A nanobody against a DUF1905 domain-containing protein

The nanobody covers a patch of the target made of several strands and their neighbouring loops, where aromatic rings and prolines lie among threonines and valines. Nothing here has been measured: the structures and all effects on binding are computed.

Target sequence: MDLEFSGEIVWWRGPAPYHFVRVPDGESAQIEAVKHLVTYGWGVIPVTAVVGDTEFTTSLFPKDGAFLVPLKDGVRQAESLELGEVVSIRLILDV

Starting nanobody: QVQLVESGGGLVQAGGSLRLSCAASGSISNLNIMGWYRQAPGKQRELVATIIEEGITLYADSVKGRFTISRDNAKNTVYLQMNSLKPEDTAVYYCRHLLYRGGRFVDYWGQGTQVTVSS

This is the structural model for those sequences.
């Protein structure tokens, strides 16, 4: 499964403070429909993500019926991303 | 080949504490998810706690506020600090690691460690 969307970079304190992009409701519903194939009961979803020219691995974190994409410090530095910017993200789920 | 070795299980009285450790051996790169599962006799295996590479954690509702998952990336080790233990926490506890290898995620399980909480 290959999804592409845009979202604002936000900071959230959650279980630990981190930078995220929220997956829009439509794409979140598509992920929800297949999550049991890719989580094996983890509670999070391992993915490959692409932002600009940077490909990285991370895990989708569920929140309020949707998913959050964590943005690692290295990715944010490599792509010069700042809090509040809108970025395009491609997610690749191995289904 | 990755091997997972759990330790720290045992017998403890209700209200007590235990600290589980799970050390991973082998060449480990792109380690994304570490976690703990448990299985009580006659029950399905259930997720207890998850920690992702970024340090973000998720807990089962039954253990939230009592258990703490942590990781030491230099030692390739995940820990579970279990406080305020209850008899219903009695189970075999399994560590689990998910690695990104060869363009896909690969799953590894430990052999399990018994935790028994007496009333």
């Amino acid at each position: 499964m290959d999804l592409e969307f845009s979202g604002e970079i936000v900071w959230w304190r959650g279980p630990a403070p981190y930078h995220f992009v929220r997956v829009p409701d439509g794409e979140s519903a598509q992920i929800e429909a297949v999550k049991h194939l890719v989580t094996y009961g983890w509670g999070v979803i391992p993915v490959t993500a692409v932002v600009g020219d940077t490909e990285f691995t991370t895990s989708l974190f569920p929140k309020d019926g949707a998913f959050l994409v964590p943005l690692k410090d290295g990715v944010r530095q490599a792509e010069s991303l700042e809090l509040g910017e809108v970025v395009s993200i491609r997610l690749i789920l191995d289904v | 080949q990755v091997q997972l070795v759990e330790s720290g299980g045992g017998l403890v009285q209700a209200g007590g504490s235990l600290r589980l450790s799970c050390a991973a051996s082998g060449s480990i790169s792109n380690l994304n998810i570490m976690g703990w599962y448990r299985q009580a006799p006659g029950k399905q295996r259930e997720l207890v706690a998850t920690i992702i590479e970024e340090g973000i954690t998720l807990y089962a509702d039954s253990v939230k506020g009592r258990f703490t998952i942590s990781r030491d990336n230099a030692k390739n080790t995940v820990y579970l600090q279990m406080n305020s233990l209850k008899p219903e926490d009695t189970a075999v506890y399994y560590c689990r690691h998910l690695l990104y290898r060869g363009g896909r995620f690969v799953d590894y399980w430990g052999q399990g460690t018994q935790v028994t909480v007496s009333s």

Numbering runs sequentially along each chain, without an antibody scheme. Every swap is in the nanobody, and each candidate is compared with the parent, the best design so far.

Candidate 1. Threonine 50 to phenylalanine in CDR2, with phenylalanine 105 to valine in CDR3, is predicted to impair binding. In the parent, Thr50 touches the target's Trp42 and hydrogen-bonds to its backbone, while Phe105 rests on the target's Pro46, Val47 and Thr57. The swaps remove a hydroxyl at one site and a broad ring at the other, but no reliable pose emerges to show which matters.

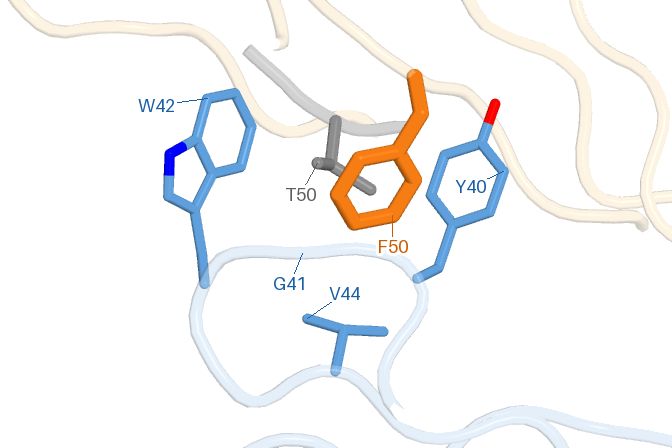
Threonine 50 to phenylalanine near target Trp42 and Val44, with the old side chain gray, the new one orange and target residues blue. In every panel, a dashed line is a polar contact in that particular model; a bond that most other predictions lack is treated as absent in the text.

Candidate 2. With tyrosine 100 to phenylalanine in CDR3, predicted binding is reduced. Tyr100 lies against the target's Thr57, and the swap removes only its hydroxyl. That group has no evident bond to the target and the new pose is uncertain, so the contacts leave the result unexplained.

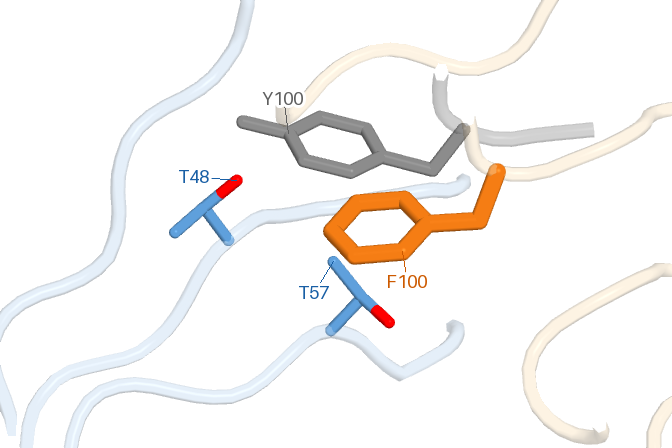
Tyrosine 100 to phenylalanine, overlaid on the parent's pose, near target Thr48 and Thr57.

Candidate 3. Isoleucine 52 to arginine and leucine 58 to isoleucine in CDR2, together with phenylalanine 105 to leucine, are expected to hurt. Ile52 meets the target's Val44 and Ser59, and Leu58 its Gly43 and Phe61. A charge beside Val44 may fit poorly, as may a smaller side chain at 105, but the model cannot place this candidate with confidence.

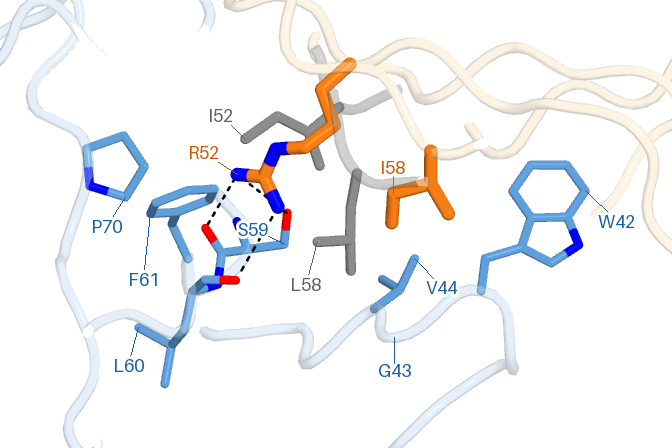
Isoleucine 52 to arginine and leucine 58 to isoleucine near target Val44, Ser59 and Phe61.

Candidate 4. Arginine 96 to valine in CDR3 reduces predicted binding. Arg96 lies along the target's Tyr40 and Trp42 and hydrogen-bonds to the Tyr40 backbone. Valine is much shorter and its side chain cannot donate that bond, a plausible cause, though no dependable pose confirms it.

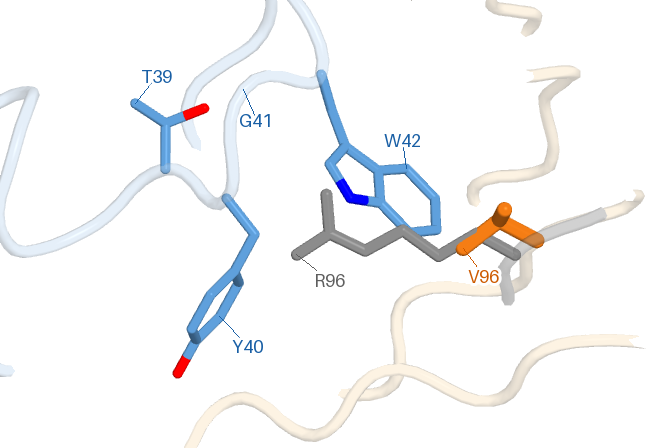
Arginine 96 to valine near target Tyr40 and Trp42.

Candidate 5. Arginine 96 to tyrosine is predicted to impair binding, again with an uncertain pose. Bulk and a hydroxyl apparently do not replace arginine's flexible reach and charged tip at the target's Tyr40.

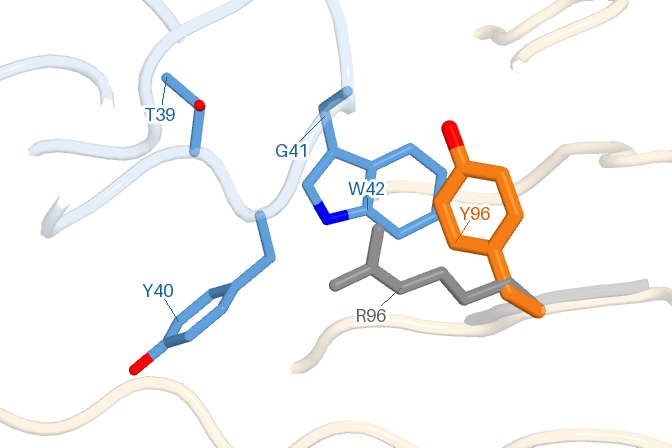
Arginine 96 to tyrosine, overlaid on the parent's pose, near target Tyr40 and Trp42.

Candidate 6. With asparagine 32 to methionine in CDR1, predicted binding is greatly improved. Asn32 only grazes the target's Thr57, whereas Met32 settles against Pro46, Thr57 and Thr58. The longer, nonpolar chain probably covers carbon surface that the amide leaves unused. Meanwhile, Phe105 trades the target's Thr57 for Asp94, and Ile56 leaves its Pro15. This candidate becomes the parent.

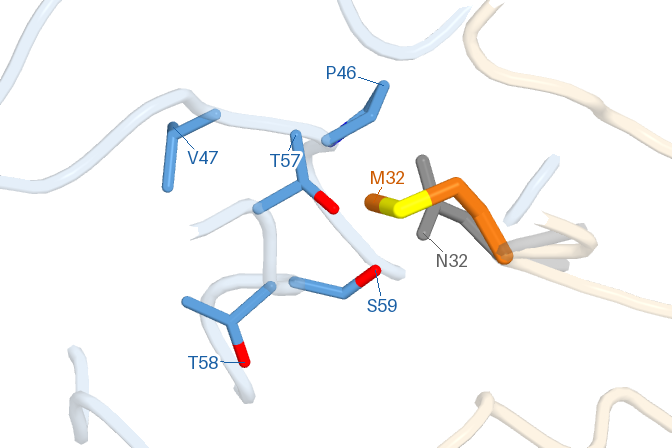
Asparagine 32 to methionine near target Pro46, Thr57 and Thr58.

Candidate 7. Isoleucine 52 to threonine, leucine 58 to isoleucine and phenylalanine 105 to tyrosine are together predicted to improve binding. Position 52 moves from the target's Ser59 to Val44, and position 58 adds Phe61 to its contact with Val44. Tyr105 keeps the ring's contacts and adds hydrogen bonds to the target backbone at Val47 and Thr48. Any of these could contribute, and all three swaps are carried forward.

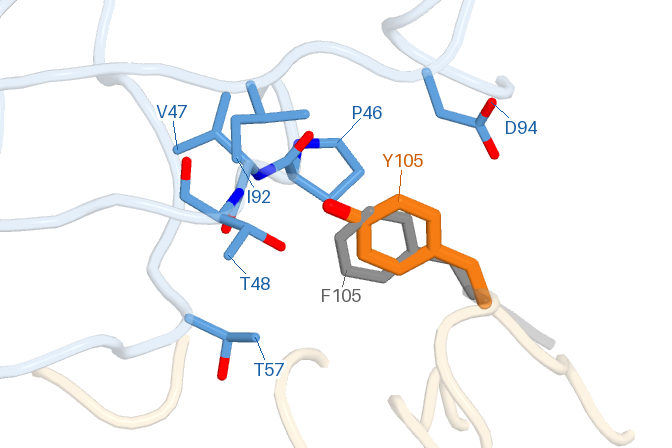
Phenylalanine 105 to tyrosine near target Pro46, Val47, Thr48 and Asp94.

Candidate 8. Isoleucine 56 to leucine in CDR2 is expected to help. Both side chains touch the target's Phe20 and Phe61, so the contacts alone do not explain the gain. Leucine branches farther from the backbone and may nestle better against these rings. Leu56 joins the parent.

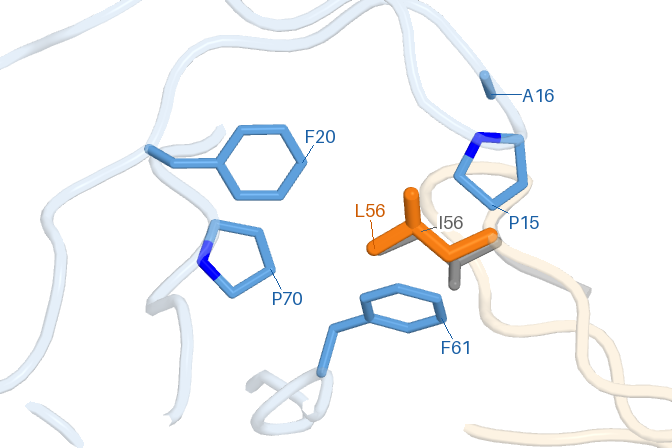
Isoleucine 56 to leucine near target Phe20 and Phe61.

Candidate 9. Threonine 50 to arginine, paired with leucine 98 to glutamine in CDR3, sharply reduces predicted binding. Both original residues touch the target's Trp42, and Leu98 also meets Pro46. Crowding from arginine or added polarity on this nonpolar surface could be responsible, but there is no trustworthy pose to inspect.

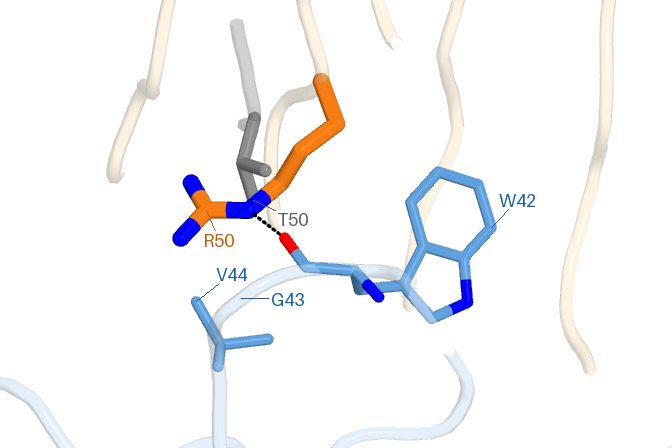
Threonine 50 to arginine near target Trp42, Gly43 and Val44.

Candidate 10. Leucine 56 to isoleucine and tyrosine 105 to phenylalanine are expected to hurt badly. Ile56 still touches the target's Phe20 and Phe61. Phe105 keeps the ring's contacts but lacks the backbone hydrogen bonds, which in this parent go to the target's Pro46 and Val47. Framework Tyr37 also leaves the target's Trp42. This pair alone cannot tell lost bonds from a poorer fit at 56.

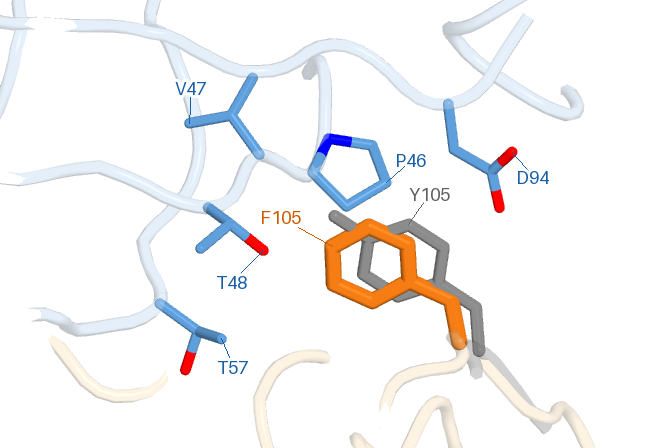
Tyrosine 105 to phenylalanine near target Pro46, Val47 and Asp94.

Candidate 11. After arginine 96 to methionine, predicted binding is much reduced. Met96 keeps contact with the target's Trp42 but cannot bond to the Tyr40 backbone, and the binder's Ile33, Tyr37 and Ile58 each lose a contact. Since a long nonpolar chain does not suffice, arginine's polar tip probably helps seat the binder.

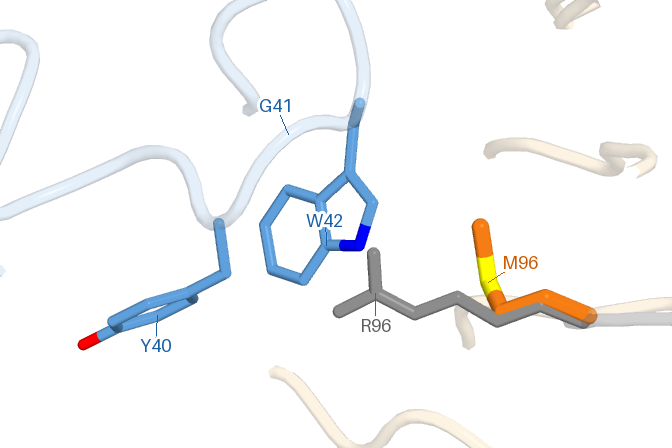
Arginine 96 to methionine near target Tyr40 and Trp42.

Candidate 12. Leucine 56 to phenylalanine with tyrosine 105 to histidine is predicted to impair binding. Phe56 touches more of the target, adding Ala16, Tyr18 and Pro70, but His105 keeps only Pro46 and makes no backbone bonds. The binder's Tyr37, Glu53 and Ile58 also lose contacts. Wider coverage at one position evidently need not improve the whole.

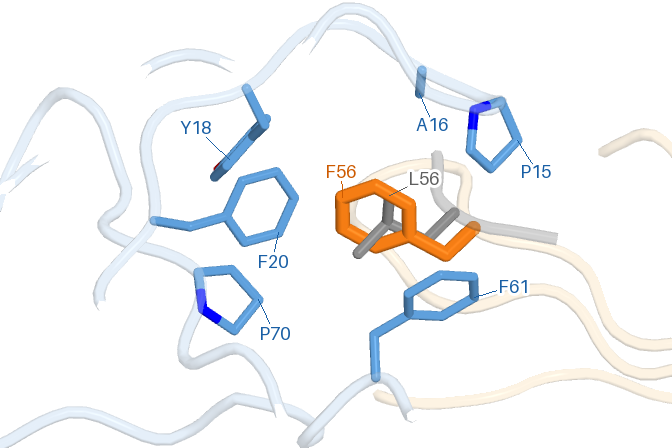
Leucine 56 to phenylalanine near target Tyr18, Phe20, Phe61 and Pro70.

Candidate 13. Isoleucine 33 to threonine in CDR1 is expected to hurt. Ile33 spans the target's Trp42, Val44 and Pro46, while Thr33 reaches only Trp42, and Tyr105 loses its bond to the Pro46 backbone. Threonine seems too small and polar for this hydrophobic patch.

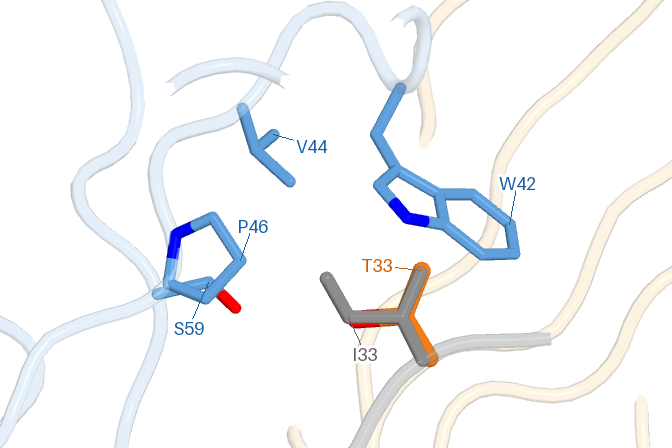
Isoleucine 33 to threonine near target Trp42, Val44 and Pro46.

Candidate 14. With glycine 35 to leucine in CDR1 and arginine 96 to valine, predicted binding is reduced. Leu35 rests on the target's Trp42, which glycine hardly reaches, but Val96 makes no lasting contact and Ile33 slips off Trp42 and Pro46. The loss of Arg96 could account for this, leaving leucine's own effect unknown.

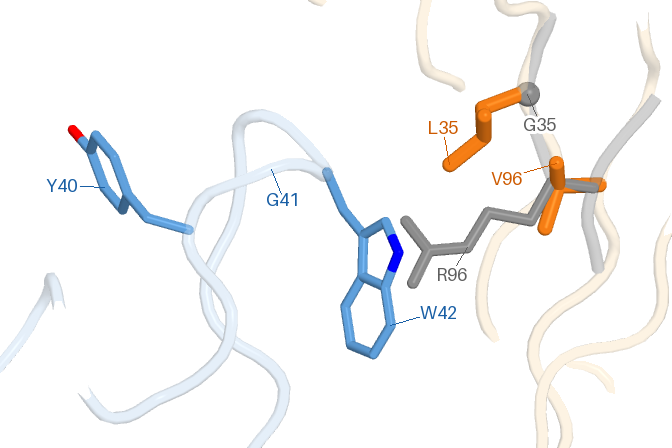
Arginine 96 to valine and glycine 35 to leucine near target Tyr40 and Trp42.

Candidate 15. Isoleucine 58 to tyrosine is predicted to impair binding. Ile58 touches the target's Gly43, Val44, Phe61 and Pro62, whereas Tyr58 retains only Gly43. Framework Leu47 gains the target's Trp42, but Thr52 loses Val44. A flat ring probably cannot settle where the compact, branched chain does.

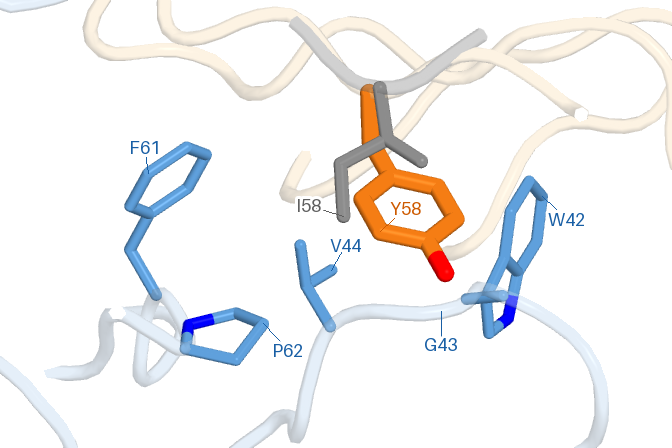
Isoleucine 58 to tyrosine near target Gly43, Val44, Phe61 and Pro62.

Candidate 16. Glycine 35 to arginine greatly reduces predicted binding and leaves the pose unresolved. Gly35 just brushes the target's Trp42. Arginine may be too long for that space, and it adds a positive charge to a binder that already presents Arg96 there.

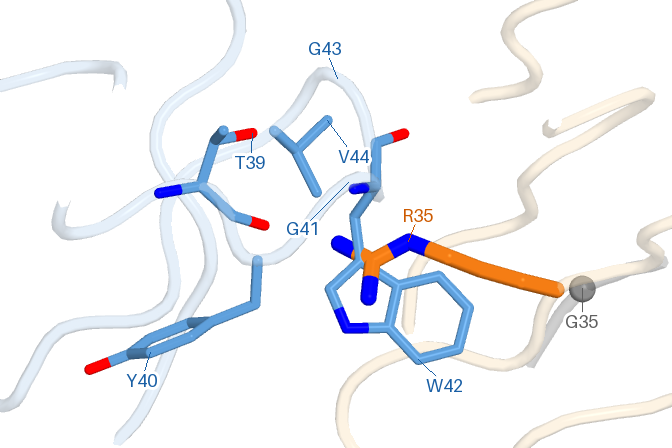
Glycine 35 to arginine, overlaid on the parent's pose, near target Tyr40, Gly41 and Trp42.

Candidate 17. Methionine 32 to glutamine plus isoleucine 58 to tryptophan is expected to hurt considerably. Gln32 stays on the target's Pro46 and Thr57 and hydrogen-bonds to the Thr58 backbone. Trp58 keeps only the target's Gly43, and Tyr105 loses Asp94. The pattern at 58 echoes tyrosine's, though glutamine's polarity may also carry a cost.

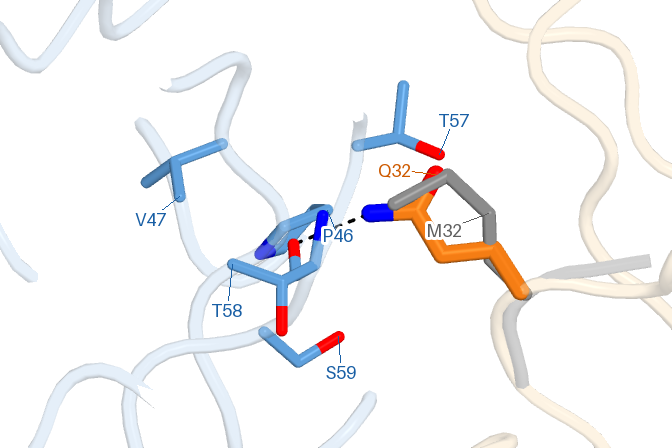
Methionine 32 to glutamine near target Pro46, Thr57 and Thr58.

Candidate 18. With tyrosine 105 to phenylalanine alone, predicted binding is essentially unchanged, and the parent stays. The ring remains on the target's Pro46 and Val47, losing the backbone bonds and the Asp94 contact. The hydroxyl therefore seems dispensable here, and the large drop in candidate 10 points to isoleucine at 56, alone or in combination.

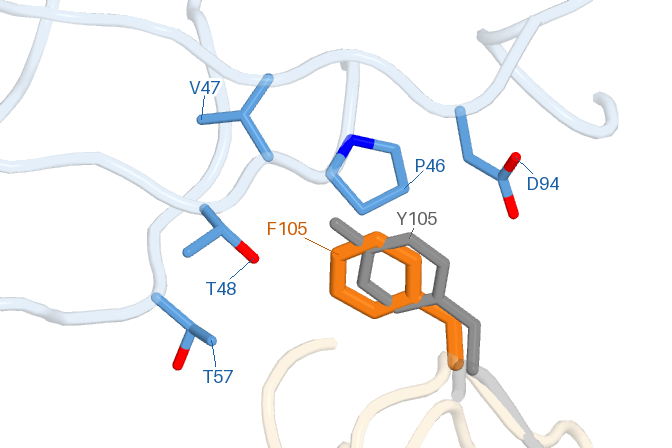
Tyrosine 105 to phenylalanine near target Pro46, Val47 and Asp94.

Candidate 19. Glycine 35 to asparagine, with glutamate 53 to glutamine in CDR2, improves predicted binding. Asn35 hydrogen-bonds to the target's Tyr40 backbone, while Gln53 gives up a salt bridge to the target's Lys72 and only skims the surface. Ile33 trades the target's Trp42 for Tyr40 and Ser59, and Tyr37 loses its hold on Gly41 and Trp42. The new bond is a plausible source of the gain, but neither swap is tested alone. Both are kept.

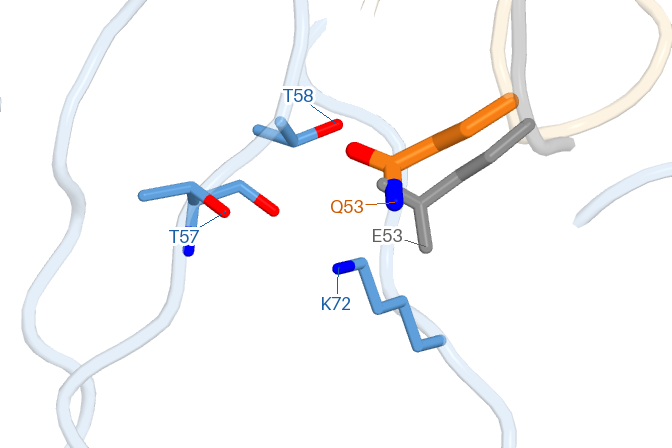
Glutamate 53 to glutamine near target Thr57, Thr58 and Lys72.

Candidate 19 is the best design overall, with a confidently modelled interface and predicted binding far better than at the start. It carries Met32, Asn35, Thr52, Gln53, Leu56, Ile58 and Tyr105.

Final nanobody: QVQLVESGGGLVQAGGSLRLSCAASGSISNLMIMNWYRQAPGKQRELVATITQEGLTIYADSVKGRFTISRDNAKNTVYLQMNSLKPEDTAVYYCRHLLYRGGRYVDYWGQGTQVTVSS

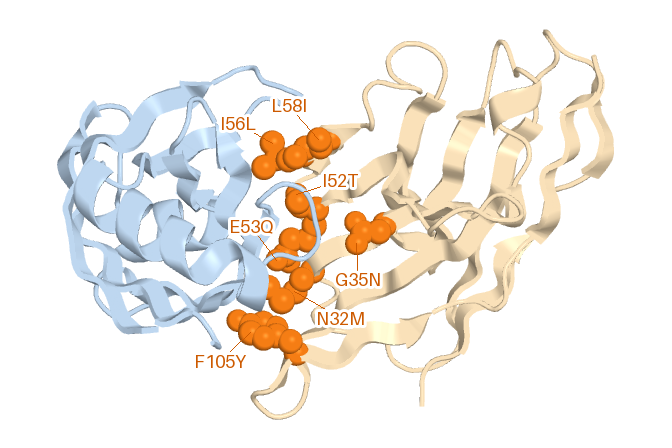
The final complex, with the target pale blue, the binder pale orange and side chains that differ from the start as orange spheres.

For this target, the predictions favor nonpolar side chains of well-matched shape. The clearest cases are methionine at binder position 32 over the target's Pro46, Thr57 and Thr58, isoleucine at 33 over Val44 and Pro46, and leucine at 56 against Phe20 and Phe61. Position 58 suits a branched aliphatic chain beside the target's Phe61, position 105 takes tyrosine or phenylalanine over its Pro46, and tyrosine is preferred at 100 beside its Thr57.

At the target's Tyr40 loop, the predictions favor polar groups that can reach the backbone. Arg96 outperforms every replacement tried, although in the final model it only rests against Tyr40 and Asn35 supplies the hydrogen bond. Thr50 and Leu98 are worth keeping, on the weaker evidence of paired swaps, while the salt bridge to the target's Lys72 appears expendable. The predictions argue against large rings at 58, arginine at 35, threonine at 33, and judging a swap by its new contacts alone.